# Substitutions in a minibinder against a bacterial restriction endonuclease

Target, a bacterial restriction endonuclease: MNYEKISETIELQIETLFEELRSGISAREDSRAFGAMIEKRITENWGNVCSNLGYQAIDIPGRRTIFDFACNIENKLFGFDVKTKDLDSTRYSDGGVCAVGNLLKFLANDKGVFMIVEFGHDKSTTKNSSRDIEYIRVAPFHCLPENTYRIENLGTGQVRLNYTINQVWDEIDWNRSYSDFFDIFCDLAITHYRRVKADAEKRIKSIEQFKDGGYQNFRFIR

Starting minibinder, 66 residues: SIYEDKFSDEDGKESLSIYFFEDENGNDYVFFKYVDNDDDDETKYYLYRLYDDGSAELLYKERRRR

The predicted pose of the binder on its target:
Amino acid sequence: MNYEKISETIELQIETLFEELRSGISAREDSRAFGAMIEKRITENWGNVCSNLGYQAIDIPGRRTIFDFACNIENKLFGFDVKTKDLDSTRYSDGGVCAVGNLLKFLANDKGVFMIVEFGHDKSTTKNSSRDIEYIRVAPFHCLPENTYRIENLGTGQVRLNYTINQVWDEIDWNRSYSDFFDIFCDLAITHYRRVKADAEKRIKSIEQFKDGGYQNFRFIR
Amino acid sequence: SIYEDKFSDEDGKESLSIYFFEDENGNDYVFFKYVDNDDDDETKYYLYRLYDDGSAELLYKERRRR
């Protein structure tokens, strides 16, 4: 499967969609509101994006998937998760992706493909109180450089991006196998959970010391 | 036919199961089962056949609600 060509083809079609919709975009300076508008417009037009490429959009019941929209490409279910990056900010506040277990379950059968669709946006230099989309990038998650993401100690473990897809674009391994991805990702996850276990053991010991007569010392450790 | 359950969320209030399988002729299918216990115990079932050319066919769609 040619993931680089698939990614570029979908990226171009999404770019074309947003060029056609540009006149209908309200002036919005608020980064969160602009990101929500992006997500709404791509979701509403996903059927057209797919049909223009000869792909069938797949409707998913409910809200319990790791992706926002999906299609069939070469007998595989491609699921797409939209990320928006405020380029005026040093933080990637929309960089959270999914739970570790859900990603592994979706990819384990070699029939699911998980794609990131990333929009970079900033304040317009030509339109008052508006934002511009500076880039759109589409990439398969399993092909991303391993430093692109980390696992946070949130819930049962949450995948989060360290870098934008645009920042790592030239380092994407378009030919990475699922076997190689699982080796990389599982090692990352095991390392994370071992650290969580060690931290939990340290917290238990601290509470035991407090319980065993450390109450007087608590007020000094401020 | 071959049946596999490859995706499920165990949060307890909502779940989606995604099943990829093949029939005896090598045709590829995806089946979705969605359960929403928060919203009057709603269950949705979608069955698609997937084709090599990127087309797909919705073969079955059902919604149950209490």
């Amino acid at each position: 499967m040619n993931y680089e060509k698939i990614s570029e083809t979908i990226e171009l079609q999404i770019e074309t969609l947003f060029e056609e919709l540009r006149s209908g975009i309200s002036a919005r300076e608020d980064s969160r509101a602009f990101g929500a508008m992006i997500e709404k417009r791509i979701t509403e037009n996903w059927g057209n994006v797919c049909s223009n490429l000869g792909y069938q959009a797949i409707d998913i019941p409910g809200r319990r998937t790791i992706f926002d929209f999906a299609c069939n490409i070469e007998n595989k279910l491609f699921g797409f998760d939209v990320k928006t990056k405020d380029l005026d900010s040093t933080r990637y506040s929309d960089g959270g992706v999914c739970a570790v277990g859900n990603l592994l379950k979706f990819l384990a059968n070699d029939k699911g493909v998980f794609m990131i669709v990333e929009f970079g946006h900033d304040k317009s230099t030509t339109k008052n109180s508006s934002r511009d989309i500076e880039y759109i990038r589409v990439a398969p998650f399993h092909c991303l450089p391993e430093n692109t993401y980390r696992i946070e100690n949130l819930g049962t473990g949450q995948v989060r991006l360290n870098y934008t897809i645009n920042q790592v674009w030239d380092e994407i391994d378009w030919n990475r196998s699922y076997s190689d991805f699982f080796d990389i990702f599982c090692d990352l996850a095991i390392t994370h959970y071992r650290r969580v276990k060690a931290d939990a053991e340290k917290r238990i010991k601290s509470i035991e010391q407090f319980k065993d007569g450390g109450y007087q010392n608590f007020r000094f450790i401020r | 036919s071959i049946y596999e359950d490859k995706f499920s969320d165990e949060d307890g209030k909502e779940s989606l199961s995604i099943y990829f399988f093949e029939d005896e002729n090598g045709n590829d299918y995806v089946f979705f089962k969605y359960v929403d216990n928060d919203d009057d115990d709603e269950t949705k079932y979608y069955l698609y056949r997937l084709y090599d050319d990127g087309s797909a066919e919705l073969l079955y769609k059902e919604r149950r609600r209490r």

The binder's five strands meet a site formed mainly by target residues 54–77 and 102–112. Binder Phe7, Leu16, Ile18, Phe20 and Phe32 cover a largely nonpolar surface that includes target Ile58, Pro61, Leu77 and Phe106. Around it, target Arg63 and Lys111 form salt bridges with the binder, while Gln56, Asp59, Asn72 and Asn75 provide hydrogen bonds.

All structures and binding outcomes here are computational estimates, and none has been measured. Each candidate is compared with the parent sequence, the best design up to that point. Substitutions always refer to the binder.

## Lys6Asn and Ser8Ala

With Lys6Asn and Ser8Ala, predicted affinity falls. On the first strand, Lys6 only grazes target Lys105, whereas Asn6 makes a backbone hydrogen bond to it. Position 8 stays marginal to target Asn102. These contacts do not explain the decline.

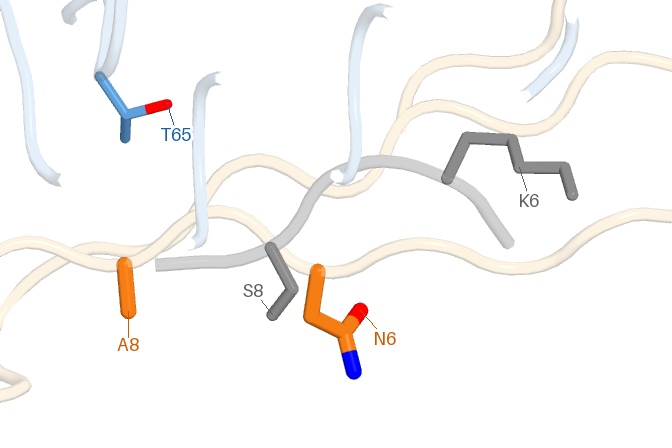
Lys6Asn and Ser8Ala near target Thr65, with old side chains in gray, new ones in orange and target residues in blue. These views use one predicted model apiece and draw its polar contacts as dashes; only those that persist from model to model count as bonds in the text.

## Leu16Gln and Tyr48Arg

The candidate carrying Leu16Gln and Tyr48Arg scores far below the parent sequence. Leu16 ordinarily rests against target Pro61, Arg64 and Thr65, while Tyr48 lies on target Ile58 and hydrogen-bonds to the Asp59 backbone. The candidate cannot be placed reliably, perhaps because flexible polar side chains replace two nonpolar packing surfaces.

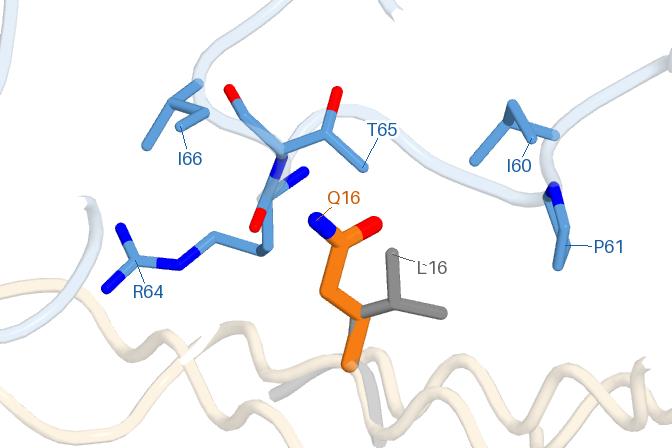
Leu16Gln overlaid on the parent pose, with target Ile60, Pro61, Arg64, Thr65 and Ile66.

## Tyr48Asn and Ala56Asn

Under Tyr48Asn and Ala56Asn, the modelled interface deteriorates sharply, and no dependable pose emerges. Asparagine is probably too short to reproduce tyrosine's contacts with target Ile58 and Asp59. On the fifth strand, it may also crowd the spot where Ala56 meets target Gln56.

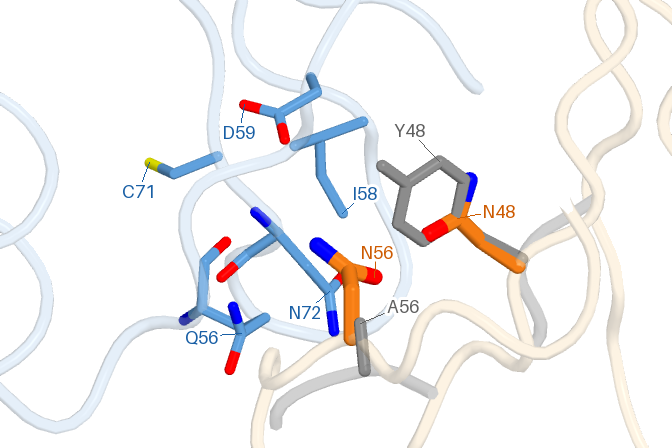
Tyr48Asn and Ala56Asn overlaid on the parent pose, with target Gln56, Ile58, Asp59 and Asn72.

## Phe20Tyr and Asp52Glu

Combining Phe20Tyr with Asp52Glu raises predicted affinity, and both are carried forward. Tyr20 keeps the ring's contacts with target Leu77, Asn109 and Lys111, and its hydroxyl may suit this partly polar setting. In a binder loop, Glu52 retains the backbone hydrogen bond to target Asn75 but loses aspartate's side-chain bond. Neither substitution can be credited separately.

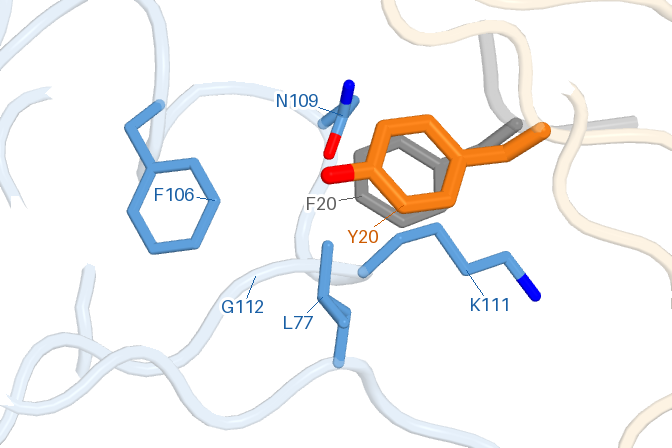
Phe20Tyr among target Leu77, Phe106, Asn109 and Lys111.

## Asp5Arg and Phe32Ile

The Asp5Arg and Phe32Ile candidate greatly underperforms its parent in silico, and its placement is uncertain. Asp5 normally hydrogen-bonds to target Asn109, and arginine would put positive charge near target Lys105. Phe32, on the third strand, spans target Ile58, Ile60, Pro61 and Leu77, a hydrophobic patch that the smaller isoleucine may fail to cover.

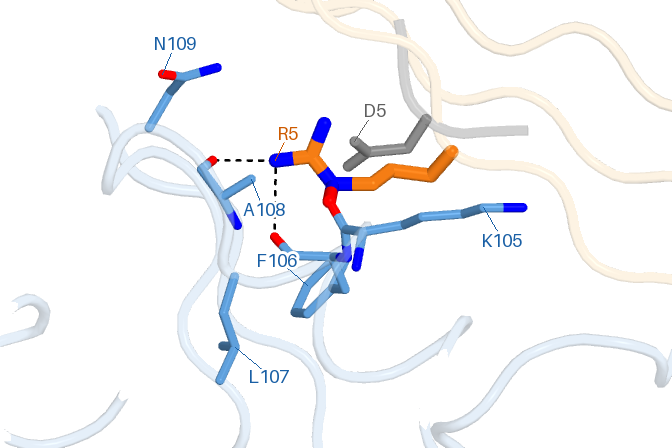
Asp5Arg beside target Lys105, Phe106, Ala108 and Asn109.

## Tyr20Trp, Glu24Lys and Arg49Gln

Together, Tyr20Trp, Glu24Lys and Arg49Gln score below the parent sequence. Trp20 exchanges target Leu77 for Phe106 while keeping Asn109 and Lys111, and binder Phe7 trades target Arg64 for Lys105. Positions 24 and 49 have no lasting target contact before or after, but they could act through charge or folding, so the loss cannot be assigned to tryptophan.

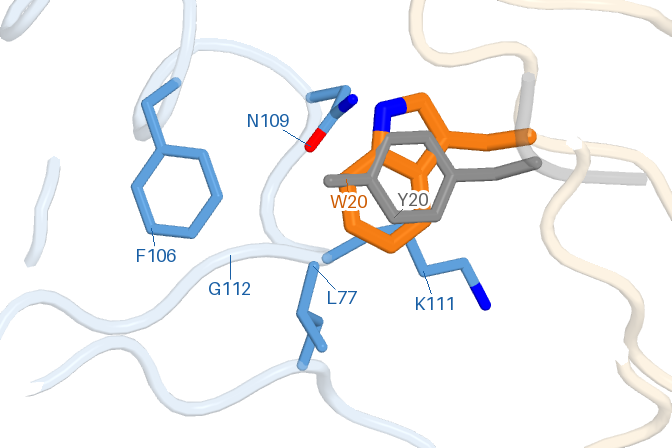
Tyr20Trp with target Leu77, Phe106, Asn109 and Lys111.

## Lys6Gln, Tyr48Ile and Tyr51Ser

After Lys6Gln, Tyr48Ile and Tyr51Ser, predicted affinity falls steeply, leaving no trustworthy pose. In the parent, Lys6 bonds to target Lys105, and Tyr51 to target Asn72 and Asn75, through backbone atoms that other residues also possess. Isoleucine, however, cannot replace the Tyr48 hydrogen bond to target Asp59, which makes it a plausible contributor.

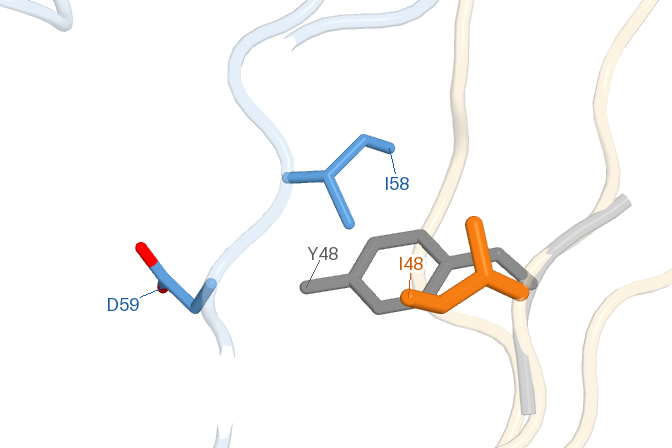
Tyr48Ile overlaid on the parent pose, with target Ile58 and Asp59.

## Lys6Met and Ala56Leu

The pair Lys6Met and Ala56Leu scores far below the parent sequence. Without a reliable pose, the fate of their contacts with target Lys105 and Gln56 is unknown. Nearby binder Gly54 pairs with the Gln56 backbone, so leucine may be too bulky for this close approach.

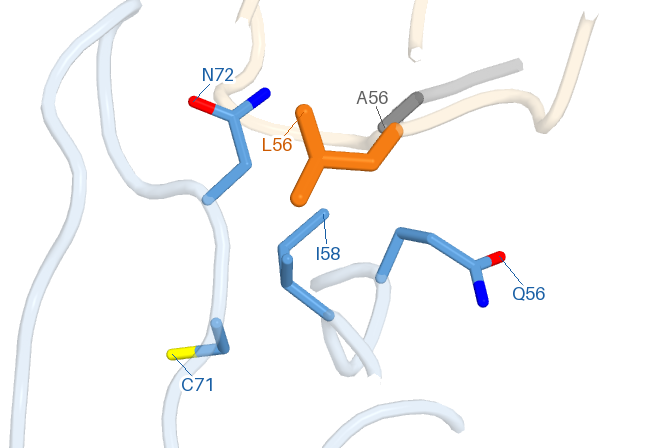
Ala56Leu overlaid on the parent pose, with target Gln56, Ile58, Cys71 and Asn72.

## Glu14Asp, Tyr34Gly and Ala56Leu

With Glu14Asp, Tyr34Gly and Ala56Leu, the modelled interface deteriorates severely and its geometry becomes uncertain. Shortening Glu14 may strain its salt bridge to target Arg63, and glycine removes the ring that covers target Pro61 and Gly62. Leucine again replaces the alanine beside target Gln56, though its own effect remains unresolved.

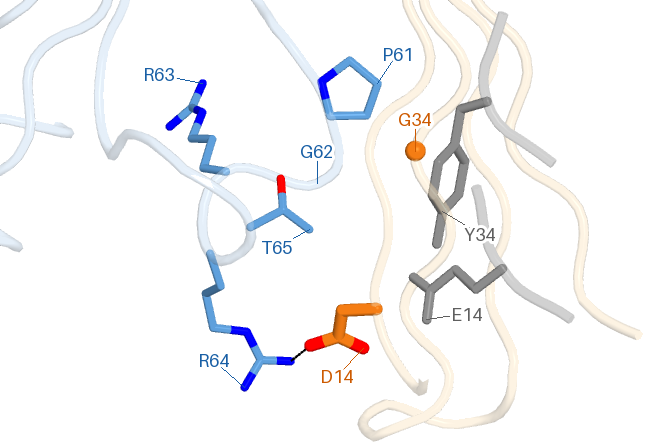
Tyr34Gly and Glu14Asp along the target loop from Pro61 to Thr65.

## Asp5Ala, Tyr20Trp and Tyr46Asp

The candidate with Asp5Ala, Tyr20Trp and Tyr46Asp outperforms its parent in silico and becomes the new parent sequence. Ala5 gives up the hydrogen bond to target Asn109 and settles against Lys105. Trp20 again shifts from target Leu77 to Phe106, which binder Ile18 now also contacts. Asp46 keeps little of tyrosine's contact with target Asp59 and Pro61, and binder Leu16 loses Pro61.

Better packing around target Lys105 and Phe106 may outweigh these losses. Because Tyr20Trp also appears in a lower-scoring candidate, the accompanying substitutions evidently matter.

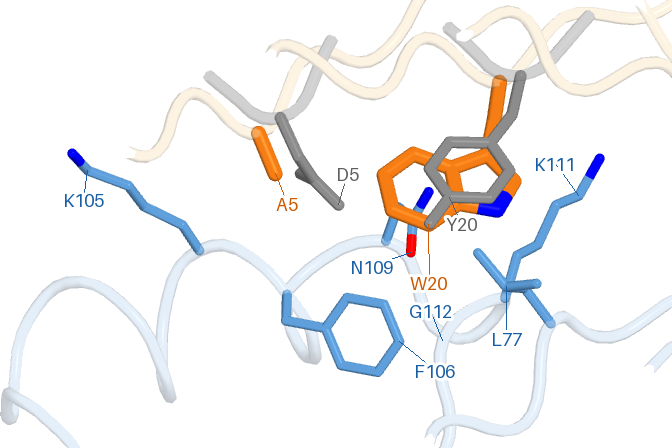
Tyr20Trp and Asp5Ala with target Leu77, Lys105, Phe106, Asn109 and Lys111.

## Tyr34Ile, Leu50Ser and Ala56Ser

Introducing Tyr34Ile, Leu50Ser and Ala56Ser lowers predicted affinity greatly, with no credible placement. Tyr34 normally covers target Pro61 and Gly62, Leu50 lies against target Asn72 and Asn75, and Ala56 meets target Gln56. Losing the ring and making the other two sites polar probably weakens packing in several places.

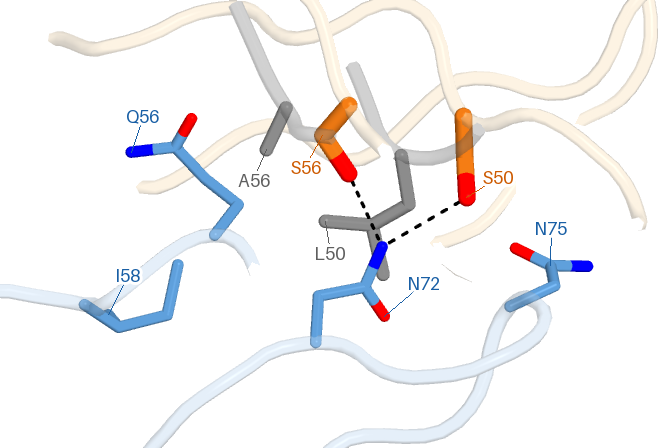
Ala56Ser and Leu50Ser with target Gln56, Ile58, Asn72 and Asn75.

## Glu22Asp and Asp46Glu

The Glu22Asp and Asp46Glu candidate scores far below the parent sequence and lacks a well-defined pose. Both substitutions preserve charge, which points to side-chain length. Asp22 may fall short of the salt bridge that Glu22 makes with target Lys111. Asp46 only brushes target Asp59 and Pro61, and glutamate could bring its charge nearer the acidic Asp59.

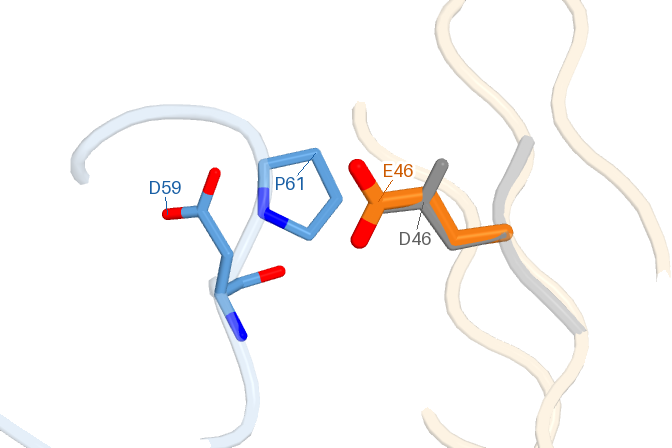
Asp46Glu overlaid on the parent pose, with target Asp59 and Pro61.

## Glu10Thr and Tyr48Phe

Following Glu10Thr and Tyr48Phe, the modelled interface deteriorates drastically and the pose is unreliable. Loop residue Glu10 has no persistent target contact. Phenylalanine could still cover target Ile58 but lacks the hydroxyl that bonds to the Asp59 backbone. This suggests that the hydroxyl matters, although an indirect effect of Glu10Thr cannot be excluded.

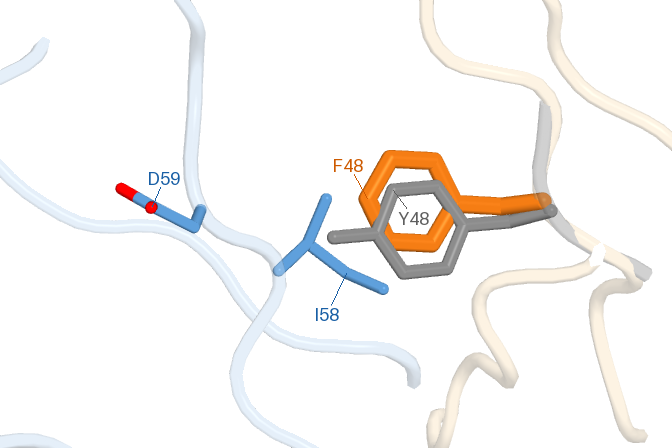
Tyr48Phe overlaid on the parent pose, with target Ile58 and Asp59.

## Ala5Met and Tyr51Asn

Ala5Met with Tyr51Asn underperforms by a wide margin in silico. Met5 adds target Phe106 to its Lys105 contact, and Asn51 preserves the backbone bonds to target Asn72 and Asn75. Binder Glu52 gains contact with Asn75, while Ile18 loses Phe106. Methionine may displace Ile18, and asparagine may destabilize the fourth strand, but the contacts scarcely explain so large a decline.

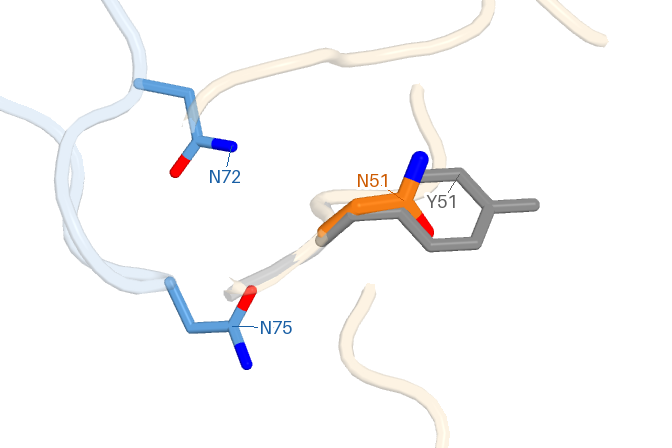
Tyr51Asn beside target Asn72 and Asn75.

## Asp40Gly and Tyr51Phe

With Asp40Gly and Tyr51Phe, the modelled interface improves, and both are retained. Loop position 40 has no steady target partner in either form, and Phe51 keeps the backbone bonds to target Asn72 and Asn75. The new contacts lie elsewhere: binder Leu16 meets target Pro61 and Gly62, and binder Asp46 meets Pro61. The benefit therefore seems indirect, perhaps a small adjustment of the sheet.

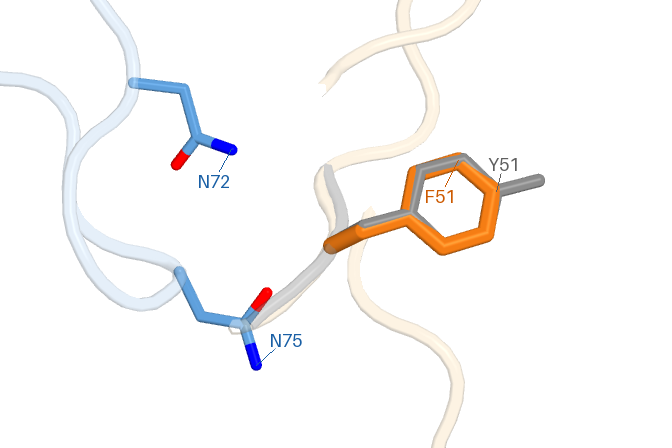
Tyr51Phe beside target Asn72 and Asn75.

## The resulting design and the target's preferences

This last candidate is the best overall, scoring far above the start with a confidently predicted interface. It carries Asp5Ala, Phe20Trp (by way of tyrosine), Asp40Gly, Tyr46Asp, Tyr51Phe and Asp52Glu.

Final sequence: SIYEAKFSDEDGKESLSIYWFEDENGNDYVFFKYVDNDDGDETKYDLYRLFEDGSAELLYKERRRR

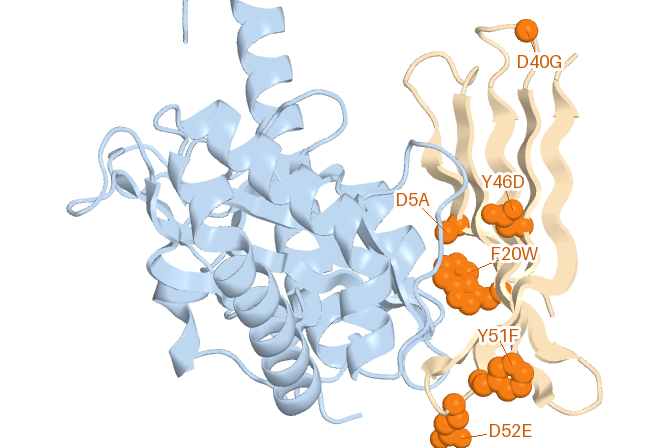
The final complex, with the target in pale blue, the binder in pale orange and side chains that differ from the start as orange spheres.

The predictions favor a hydrophobic binder face, with Phe32 over target Ile58, Ile60, Pro61 and Leu77, and Leu16 and Tyr34 along the Pro61 loop. Binder Phe7, Ile18 and an aromatic residue at 20 surround target Phe106, with a small Ala5 against Lys105. Acidic binder residues complement the basic rim: Glu14 pairs with target Arg63 and Arg64, and Glu22 and Asp28 with target Lys111.

Elsewhere on the binder, the models favor tyrosine at 48 for both ring and hydroxyl, leucine at 50 and alanine at 56. They also favor an aromatic residue at 51, whose backbone bonds to target Asn72 and Asn75. They argue against replacing Tyr48, enlarging Ala56, shortening the salt-bridging glutamates, or removing nonpolar bulk at 16, 32, 34 and 50. Since every candidate combines substitutions, each of these preferences remains an inference.